# Tuning a nanobody against a Mesorhizobium tail assembly chaperone

The target was a tail assembly chaperone, or possibly one domain of it, from an unclassified Mesorhizobium. The site was mostly helical, with leucines and tyrosines among polar and acidic residues, and extended to a glutamate and a tryptophan on strands.

Target sequence: MKFVLTKEYRYWWPVKIERPDPVNPGKWQVQSYMHEFVGVSEDEAKALNKEIEALSTAEEKRAHEHDLLIKASRNWRDVIDDDKNAVEFTEELLRQALQDTWYRVGLYNAYASSLASPAARKGN

Starting nanobody: QVKLQESGGGLVQPGGSLRLSCASSVPLSNLIYLGWYRQAPGKQRELVAGIFLGLLTTYADSVKGRFTISRDDAKNTVFLQMNSLTTEDTAVYYCNALLGKRGQIYSYWGQGTQVTVSS

The two are predicted to dock like this:
């Protein structure tokens, strides 16, 4: 297909979250959903790196990591609440979810995986 | 489990350059962090450079502008390009990776490669 030049390149990517299985003691379950990321330009990456270089504490750096994920996110689907109702994406809900270590590690893995796409490797 | 193997160390004159490599046993996309640390005799291991999530890079103040961290996902290899070396850069350099799994972060280290800057 032809190259599409766009201001904001959005893409859907699977997120897998591993957490203890509440039904089968001692076992793990995998929960999954689709997350909509936005591509980060070279200029945006440079700006983000300058921001983190100015930070002096671990607390500031962790907050900056969450801000990266907030800026790189646009939507999600297949996310439900305890009553199995779809949960609409908001930046506030994403920030709240990032406080859960099982979710946070899952999202970190998904984002890192999305940035190492086959297209990024073809320059070899 | 992640295995890391460094290479590229050696003896170099002040002002010279070296490029360190760290080969990973797993795809780099499986790792949330890749970094280089160094330890000089009688000193604590210190961060040199790191890449978080393949995007956010951090450098120690003492190496900013001289060292560049990069990665080649096709080769499962992370690099440290070291320019304008001084005797203060003499140390064993270690590759570090963080694997995220089941809400836990596991740290893996290479065996290290010696860099000696001497006239």
């Amino acid at each position: 297909m032809k190259f599409v030049l766009t201001k904001e390149y959005r893409y859907w990517w699977p997120v897998k979250i591993e957490r203890p299985d509440p039904v089968n003691p001692g076992k793990w379950q995998v929960q999954s959903y689709m997350h909509e990321f936005v591509g980060v330009s070279e200029d945006e990456a440079k700006a983000l790196n300058k921001e983190i270089e100015a930070l002096s504490t671990a607390e500031e750096k962790r907050a900056h990591e969450h801000d990266l994920l907030i800026k790189a996110s646009r939507n999600w689907r297949d996310v439900i609440d305890d009553d199995k109702n779809a949960v609409e994406f908001t930046e506030e809900l994403l920030r709240q979810a990032l406080q859960d270590t099982w979710y946070r590690v899952g999202l970190y893995n998904a984002y890192a995986s999305s940035l190492a796409s086959p297209a990024a490797r073809k320059g070899n | 489990q992640v295995k890391l193997q460094e290479s590229g160390g050696g003896l170099v004159q002040p002002g010279g350059s070296l490029r360190l490599s760290c080969a990973s046993s797993v795809p780099l996309s499986n790792l949330i962090y890749l970094g280089w640390y160094r330890q000089a005799p009688g000193k604590q291991r210190e961060l040199v450079a790191g890449i978080f999530l393949g995007l956010l890079t951090t450098y120690a103040d003492s190496v900013k502008g001289r060292f560049t961290i990069s990665r080649d996902d096709a080769k499962n290899t992370v690099f440290l390009q070291m320019n304008s070396l001084t005797t203060e850069d003499t140390a064993v350099y270690y590759c570090n990776a963080l694997l995220g799994k089941r809400g836990q972060i596991y740290s893996y280290w290479g065996q290290g490669t010696q860099v000696t800057v001497s006239s």

All structures were generated by computer, and effects on binding were predicted from those models rather than measured. Numbering runs sequentially along each chain, without an antibody scheme, and residues belong to the binder unless labelled as the target's.

In the starting model, Phe52, Leu53, Leu55 and Leu56 of CDR2 covered a largely hydrophobic patch that included target Leu68, Tyr108 and Tyr111, while Thr57 hydrogen-bonded to target Asn49. Ile32 of CDR1 also lay against target Tyr108. In CDR3, the backbones of Gly100 and Gly103 bonded to target Asn109 and Thr101, respectively, and Arg102 reached target Glu18 and Trp28.

Each variant was built on and compared with the best design so far, called the reference.

## 1. Y33R+T58S

Y33R+T58S was predicted to improve binding. In CDR1, Tyr33 had made no stable contact, whereas Arg33 grazed target Glu65. In CDR2, shortening Thr58 to serine removed a marginal contact with target Ile52. A positive charge near a glutamate plausibly helped, although the mutations were not tested separately. Both were carried forward.

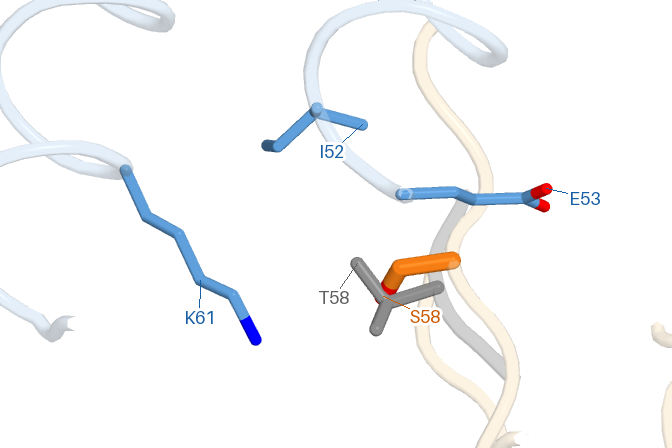
T58S is shown with the old side chain in gray, the new one in orange, and target Ile52, Glu53 and Lys61 in blue. Only one of the repeated predictions is pictured each time, with dashes for its possible hydrogen bonds; the text follows the consensus of the predictions, so the two can differ.

## 2. L98E+L99R

With L98E+L99R, predicted binding was stronger. Neither CDR3 position had a stable target contact before or after, so the effect was probably indirect. Leu55 gained a backbone hydrogen bond to target Asn49 and traded packing on target Ala45 for target Tyr111, while Leu56 reached target Glu65. This variant, in which Arg33 formed a salt bridge with target Glu65, became the reference.

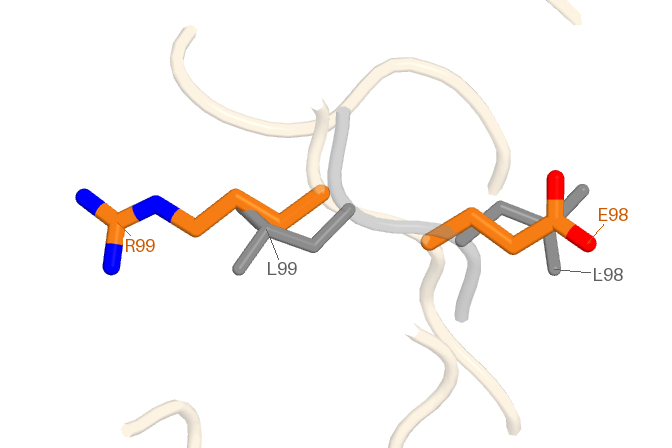
L98E+L99R is shown with no target residue near enough to draw.

## 3. G100R+I105E

The G100R+I105E variant was predicted to bind far worse. In CDR3, Arg100 kept the backbone bond to target Asn109 and added packing against target Val105 and Tyr108, while Glu105 lost the isoleucine's light contact with target Val105. Leu53 moved from target Tyr108 to target Ala112, and Gly103 lost its bond to target Thr101. The new contacts may have displaced more useful ones.

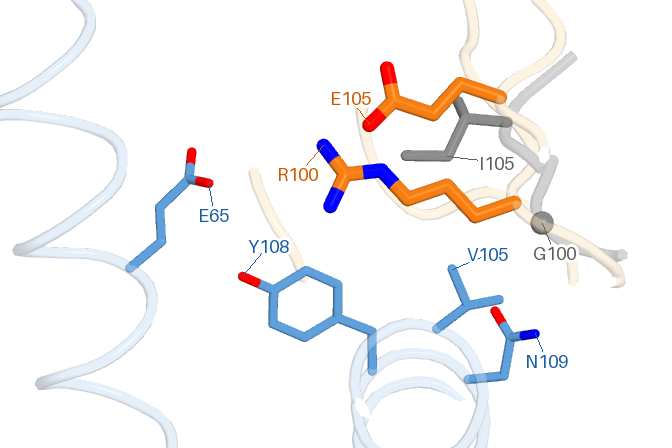
G100R+I105E is shown with target Glu65, Val105, Tyr108 and Asn109.

## 4. F52L+Q104L

F52L+Q104L was predicted to impair binding severely. Phe52 had spanned target Glu65, Leu68 and Tyr108, but leucine retained only the glutamate. Position 104 in CDR3 skimmed target Val105 with either side chain. Leucine, though hydrophobic, probably lacked the reach and broad face of the ring, and packing by nearby Leu55 and Leu56 changed too.

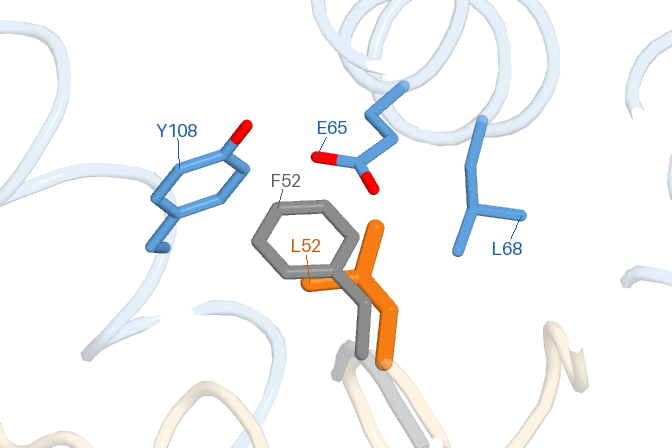
F52L is shown with target Glu65, Leu68 and Tyr108.

## 5. I32L+F52Y

Predicted binding was much weaker with I32L+F52Y. Leu32 kept target Tyr108 and added target Asn109, but Tyr52 only brushed target Glu65 and Tyr108. The binder shifted, and Leu55 lost its bond to target Asn49 and its packing on target Tyr111. The added hydroxyl may have suited this patch poorly, though altered branching at position 32 could also have contributed.

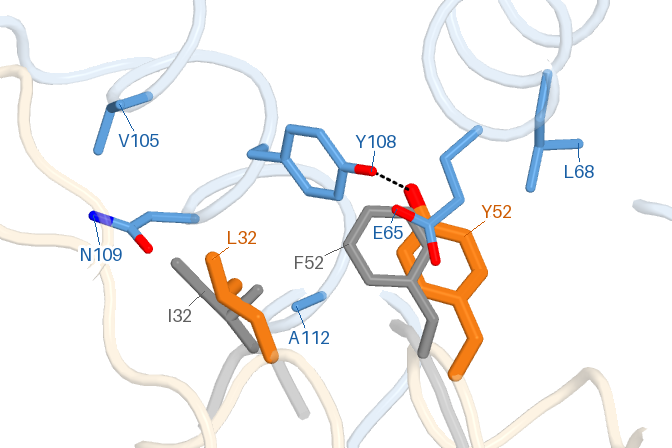
I32L+F52Y is shown with target Glu65, Leu68, Val105, Tyr108, Asn109 and Ala112.

## 6. F52L+K101P

F52L+K101P made predicted binding far weaker. It replaced the Phe52 ring and a CDR3 lysine that had lightly touched target Glu18 and Val105. The binder could not be placed reliably, so its new contacts were unknown. Proline restricts the backbone and may have added loop strain to a loss of packing.

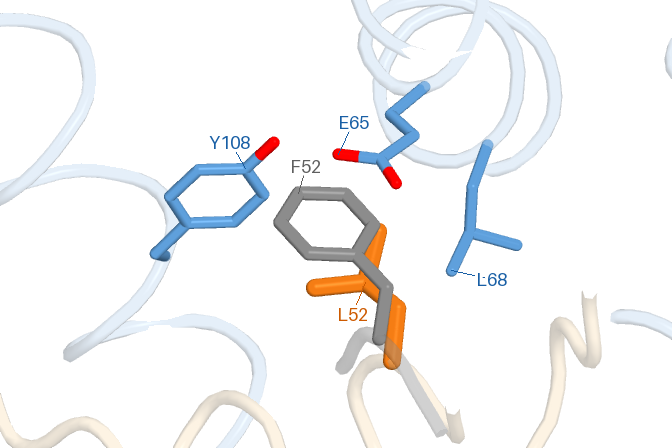
F52L appears beside target Glu65, Leu68 and Tyr108.

## 7. F52L+G100L

The F52L+G100L variant was predicted to bind much worse. No dependable model of the complex emerged. Besides removing the ring, it put bulk where Gly100 had brought the backbone close to target Asn109. Glycine allows conformations that other residues resist, which this loop may have needed.

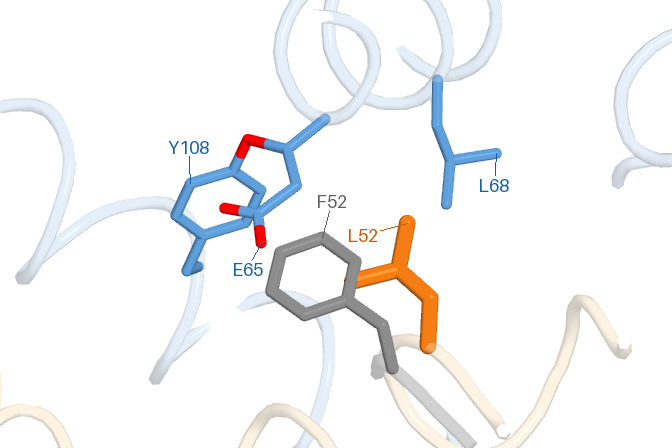
Target Glu65, Leu68 and Tyr108 are drawn around F52L.

## 8. R102D+Q104S

R102D+Q104S was predicted to impair binding. Arg102 had lain against target Trp28 and formed a salt bridge with target Glu18. Aspartate lost both interactions and put a negative charge near that glutamate, while Ser104 still grazed target Val105. Asp102 and Gly103 gained backbone hydrogen bonds with target Glu18, but Gly103 lost its bond to target Thr101. Charge repulsion and the lost contacts probably outweighed the gains.

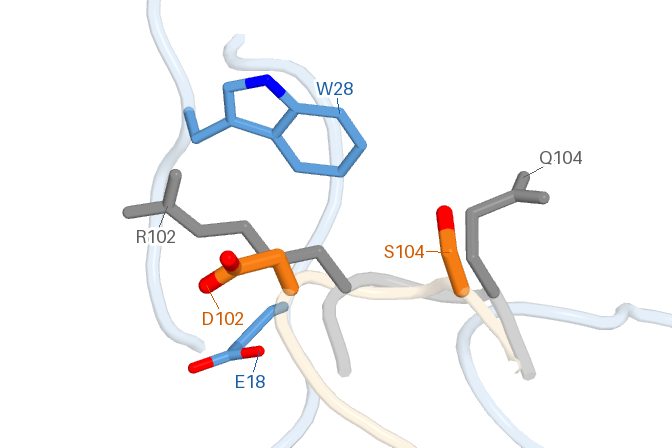
R102D+Q104S is shown with target Glu18 and Trp28.

## 9. R33Y+E98L

With R33Y+E98L, which restored two starting residues, predicted binding was far weaker. The binder's placement was uncertain, but tyrosine could not have kept the salt bridge from Arg33 to target Glu65. This was consistent with a useful charge pair, although Glu98, which had no stable target contact, might have mattered indirectly.

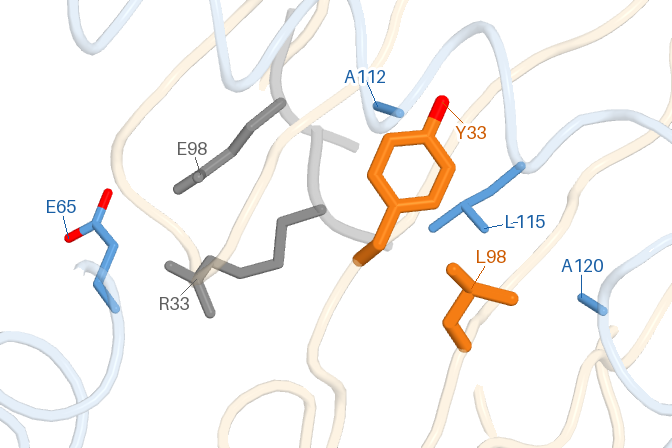
R33Y+E98L is shown with target Glu65, Ala112, Leu115 and Ala120.

## 10. G100R+I105W

G100R+I105W was predicted to impair binding greatly. Gly100 had bonded to target Asn109, and Ile105 had just reached target Val105. Two larger side chains may have crowded CDR3 against that helix, but the model was too uncertain to show their contacts.

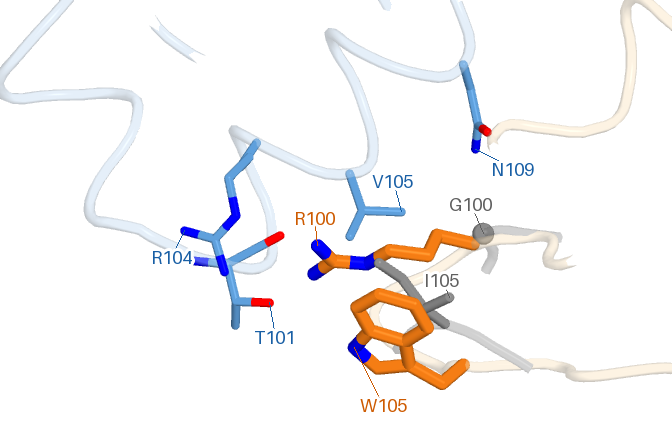
G100R+I105W is laid onto the reference's pose, with target Thr101, Arg104, Val105 and Asn109.

## 11. I32M+R33L

The I32M+R33L variant was predicted to bind far worse. It yielded no trustworthy bound arrangement. Leucine removed the charge that had paired with target Glu65, and flexible methionine replaced the branched side chain resting on target Tyr108. Either CDR1 change could have been costly.

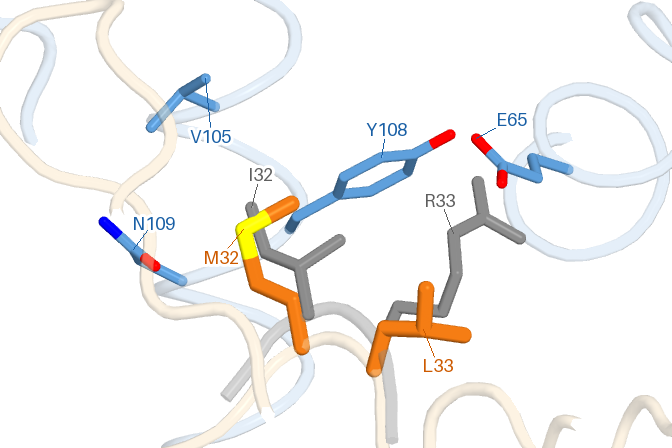
I32M+R33L is shown with target Glu65, Val105, Tyr108 and Asn109.

## 12. G100S+R102K

Predicted binding was much weaker with G100S+R102K. Both changes were chemically modest, yet the new contacts could not be modelled reliably. Serine may have disturbed the backbone's approach to target Asn109. Lysine kept the charge opposite target Glu18 but lacked arginine's flat guanidinium group, which may have suited target Trp28.

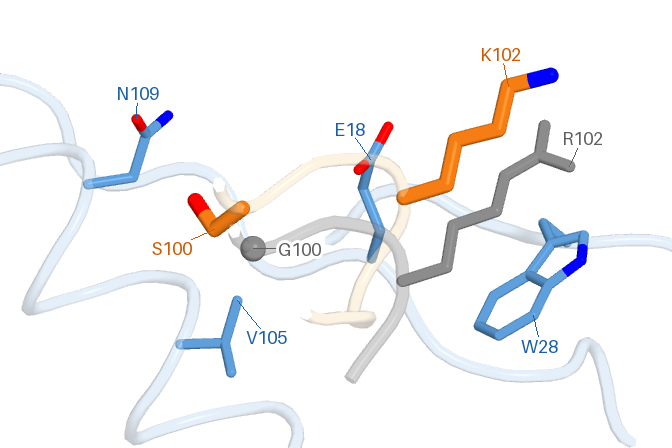
G100S+R102K is shown with target Glu18, Trp28, Val105 and Asn109.

## 13. F52L+L56F

F52L+L56F, which moved the aromatic ring along CDR2, was predicted to impair binding severely. Leu52 packed only against target Glu65. Phe56 kept target Leu48 and Leu68 but exchanged target Ile52 and Glu65 for target Ala45 and Asn49. Leu53 and Leu55 also lost contacts, including the backbone bond to target Asn49. A ring at position 56 apparently could not stand in for one at 52.

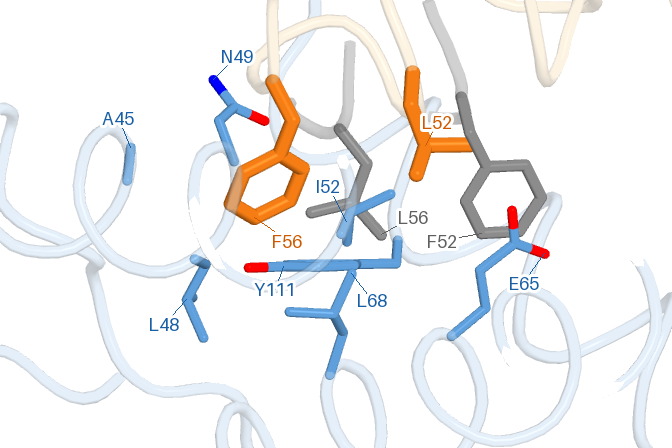
F52L+L56F is shown with target Ala45, Leu48, Asn49, Ile52, Glu65, Leu68 and Tyr111.

## 14. F52L+Y106K

With F52L+Y106K, the nanobody was predicted to bind much worse. Position 106 in CDR3 had no stable contact as tyrosine or lysine. Position 52 again lost target Leu68 and Tyr108, and Leu56 lost target Glu65. Poorer CDR2 packing was the simplest explanation, though an indirect effect of Lys106 remained possible.

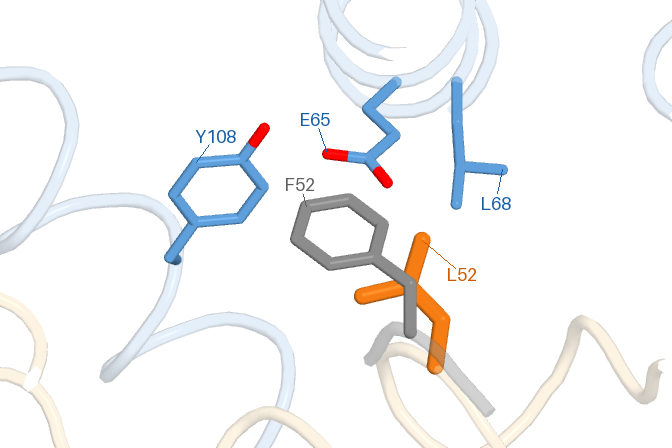
F52L is drawn next to target Glu65, Leu68 and Tyr108.

## 15. T57K+K101R

T57K+K101R left predicted binding about the same. Lys57 kept the backbone bond to target Asn49 but lost threonine's side-chain bond, and Leu53 lost packing on target Leu68. Arg101, like lysine, only skimmed target Glu18 and Val105. The Thr57 hydroxyl therefore seemed dispensable. The reference was unchanged.

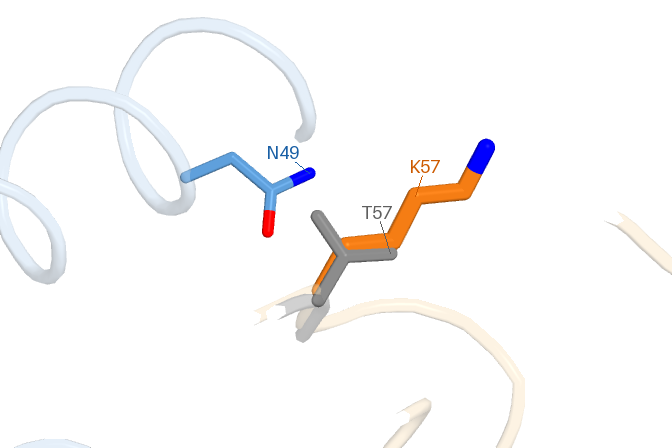
T57K is shown with target Asn49.

## 16. F52L+K101R

F52L+K101R gave far weaker predicted binding. Arg101 kept the same light contacts, whereas Leu52 retained only target Glu65. Leu55 gained target Ala45 but lost its bond to target Asn49 and its packing on target Tyr111. Because K101R had been tolerated alongside T57K, loss of the ring was the likely cause.

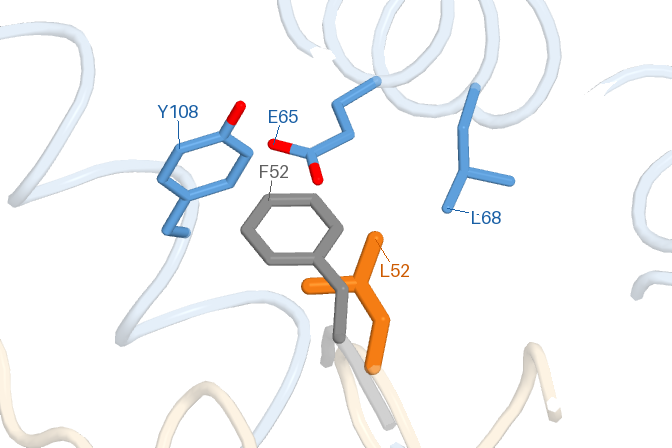
F52L is seen with target Glu65, Leu68 and Tyr108.

## The final design and what this target wants

The best design was variant 2, carrying Y33R+T58S+L98E+L99R. It was predicted to bind far better than the starting nanobody, with moderate confidence in the modelled interface.

Final nanobody: QVKLQESGGGLVQPGGSLRLSCASSVPLSNLIRLGWYRQAPGKQRELVAGIFLGLLTSYADSVKGRFTISRDDAKNTVFLQMNSLTTEDTAVYYCNAERGKRGQIYSYWGQGTQVTVSS

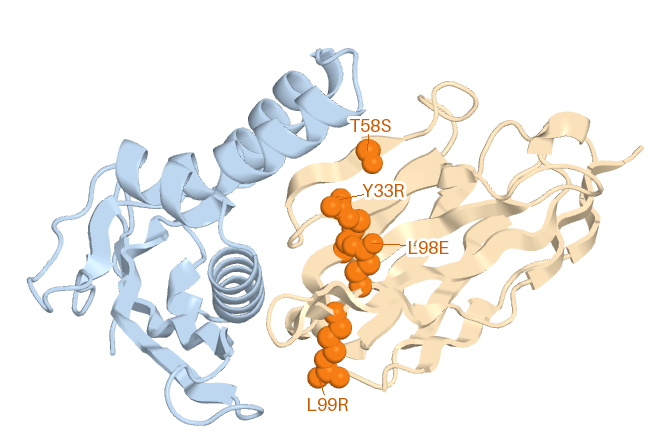
The final complex is shown with the target in pale blue, the binder in pale orange, and side chains that differ from the start as orange spheres.

The predictions favored a hydrophobic CDR2, with phenylalanine at 52 across target Glu65, Leu68 and Tyr108, and leucines at 53, 55 and 56, supported by Ile32 in CDR1. Around this core they favored two arginines, Arg33 opposite target Glu65 and Arg102 against target Glu18 and Trp28. Backbone hydrogen bonds linked Ser29 to target Ser113, Leu55 and Thr57 to target Asn49, Gly100 to target Asn109, and Gly103 to target Thr101. Glu98 and Arg99 together were preferred to leucines despite making no stable target contact, and lysine at 57 with arginine at 101 was tolerated.

Because mutations came in pairs, preferences at single positions remained inferences. The predictions argued against leucine or tyrosine at 52, replacing Gly100 even with serine, removing the positive charge at 33, and exchanging Arg102 for aspartate or perhaps even lysine.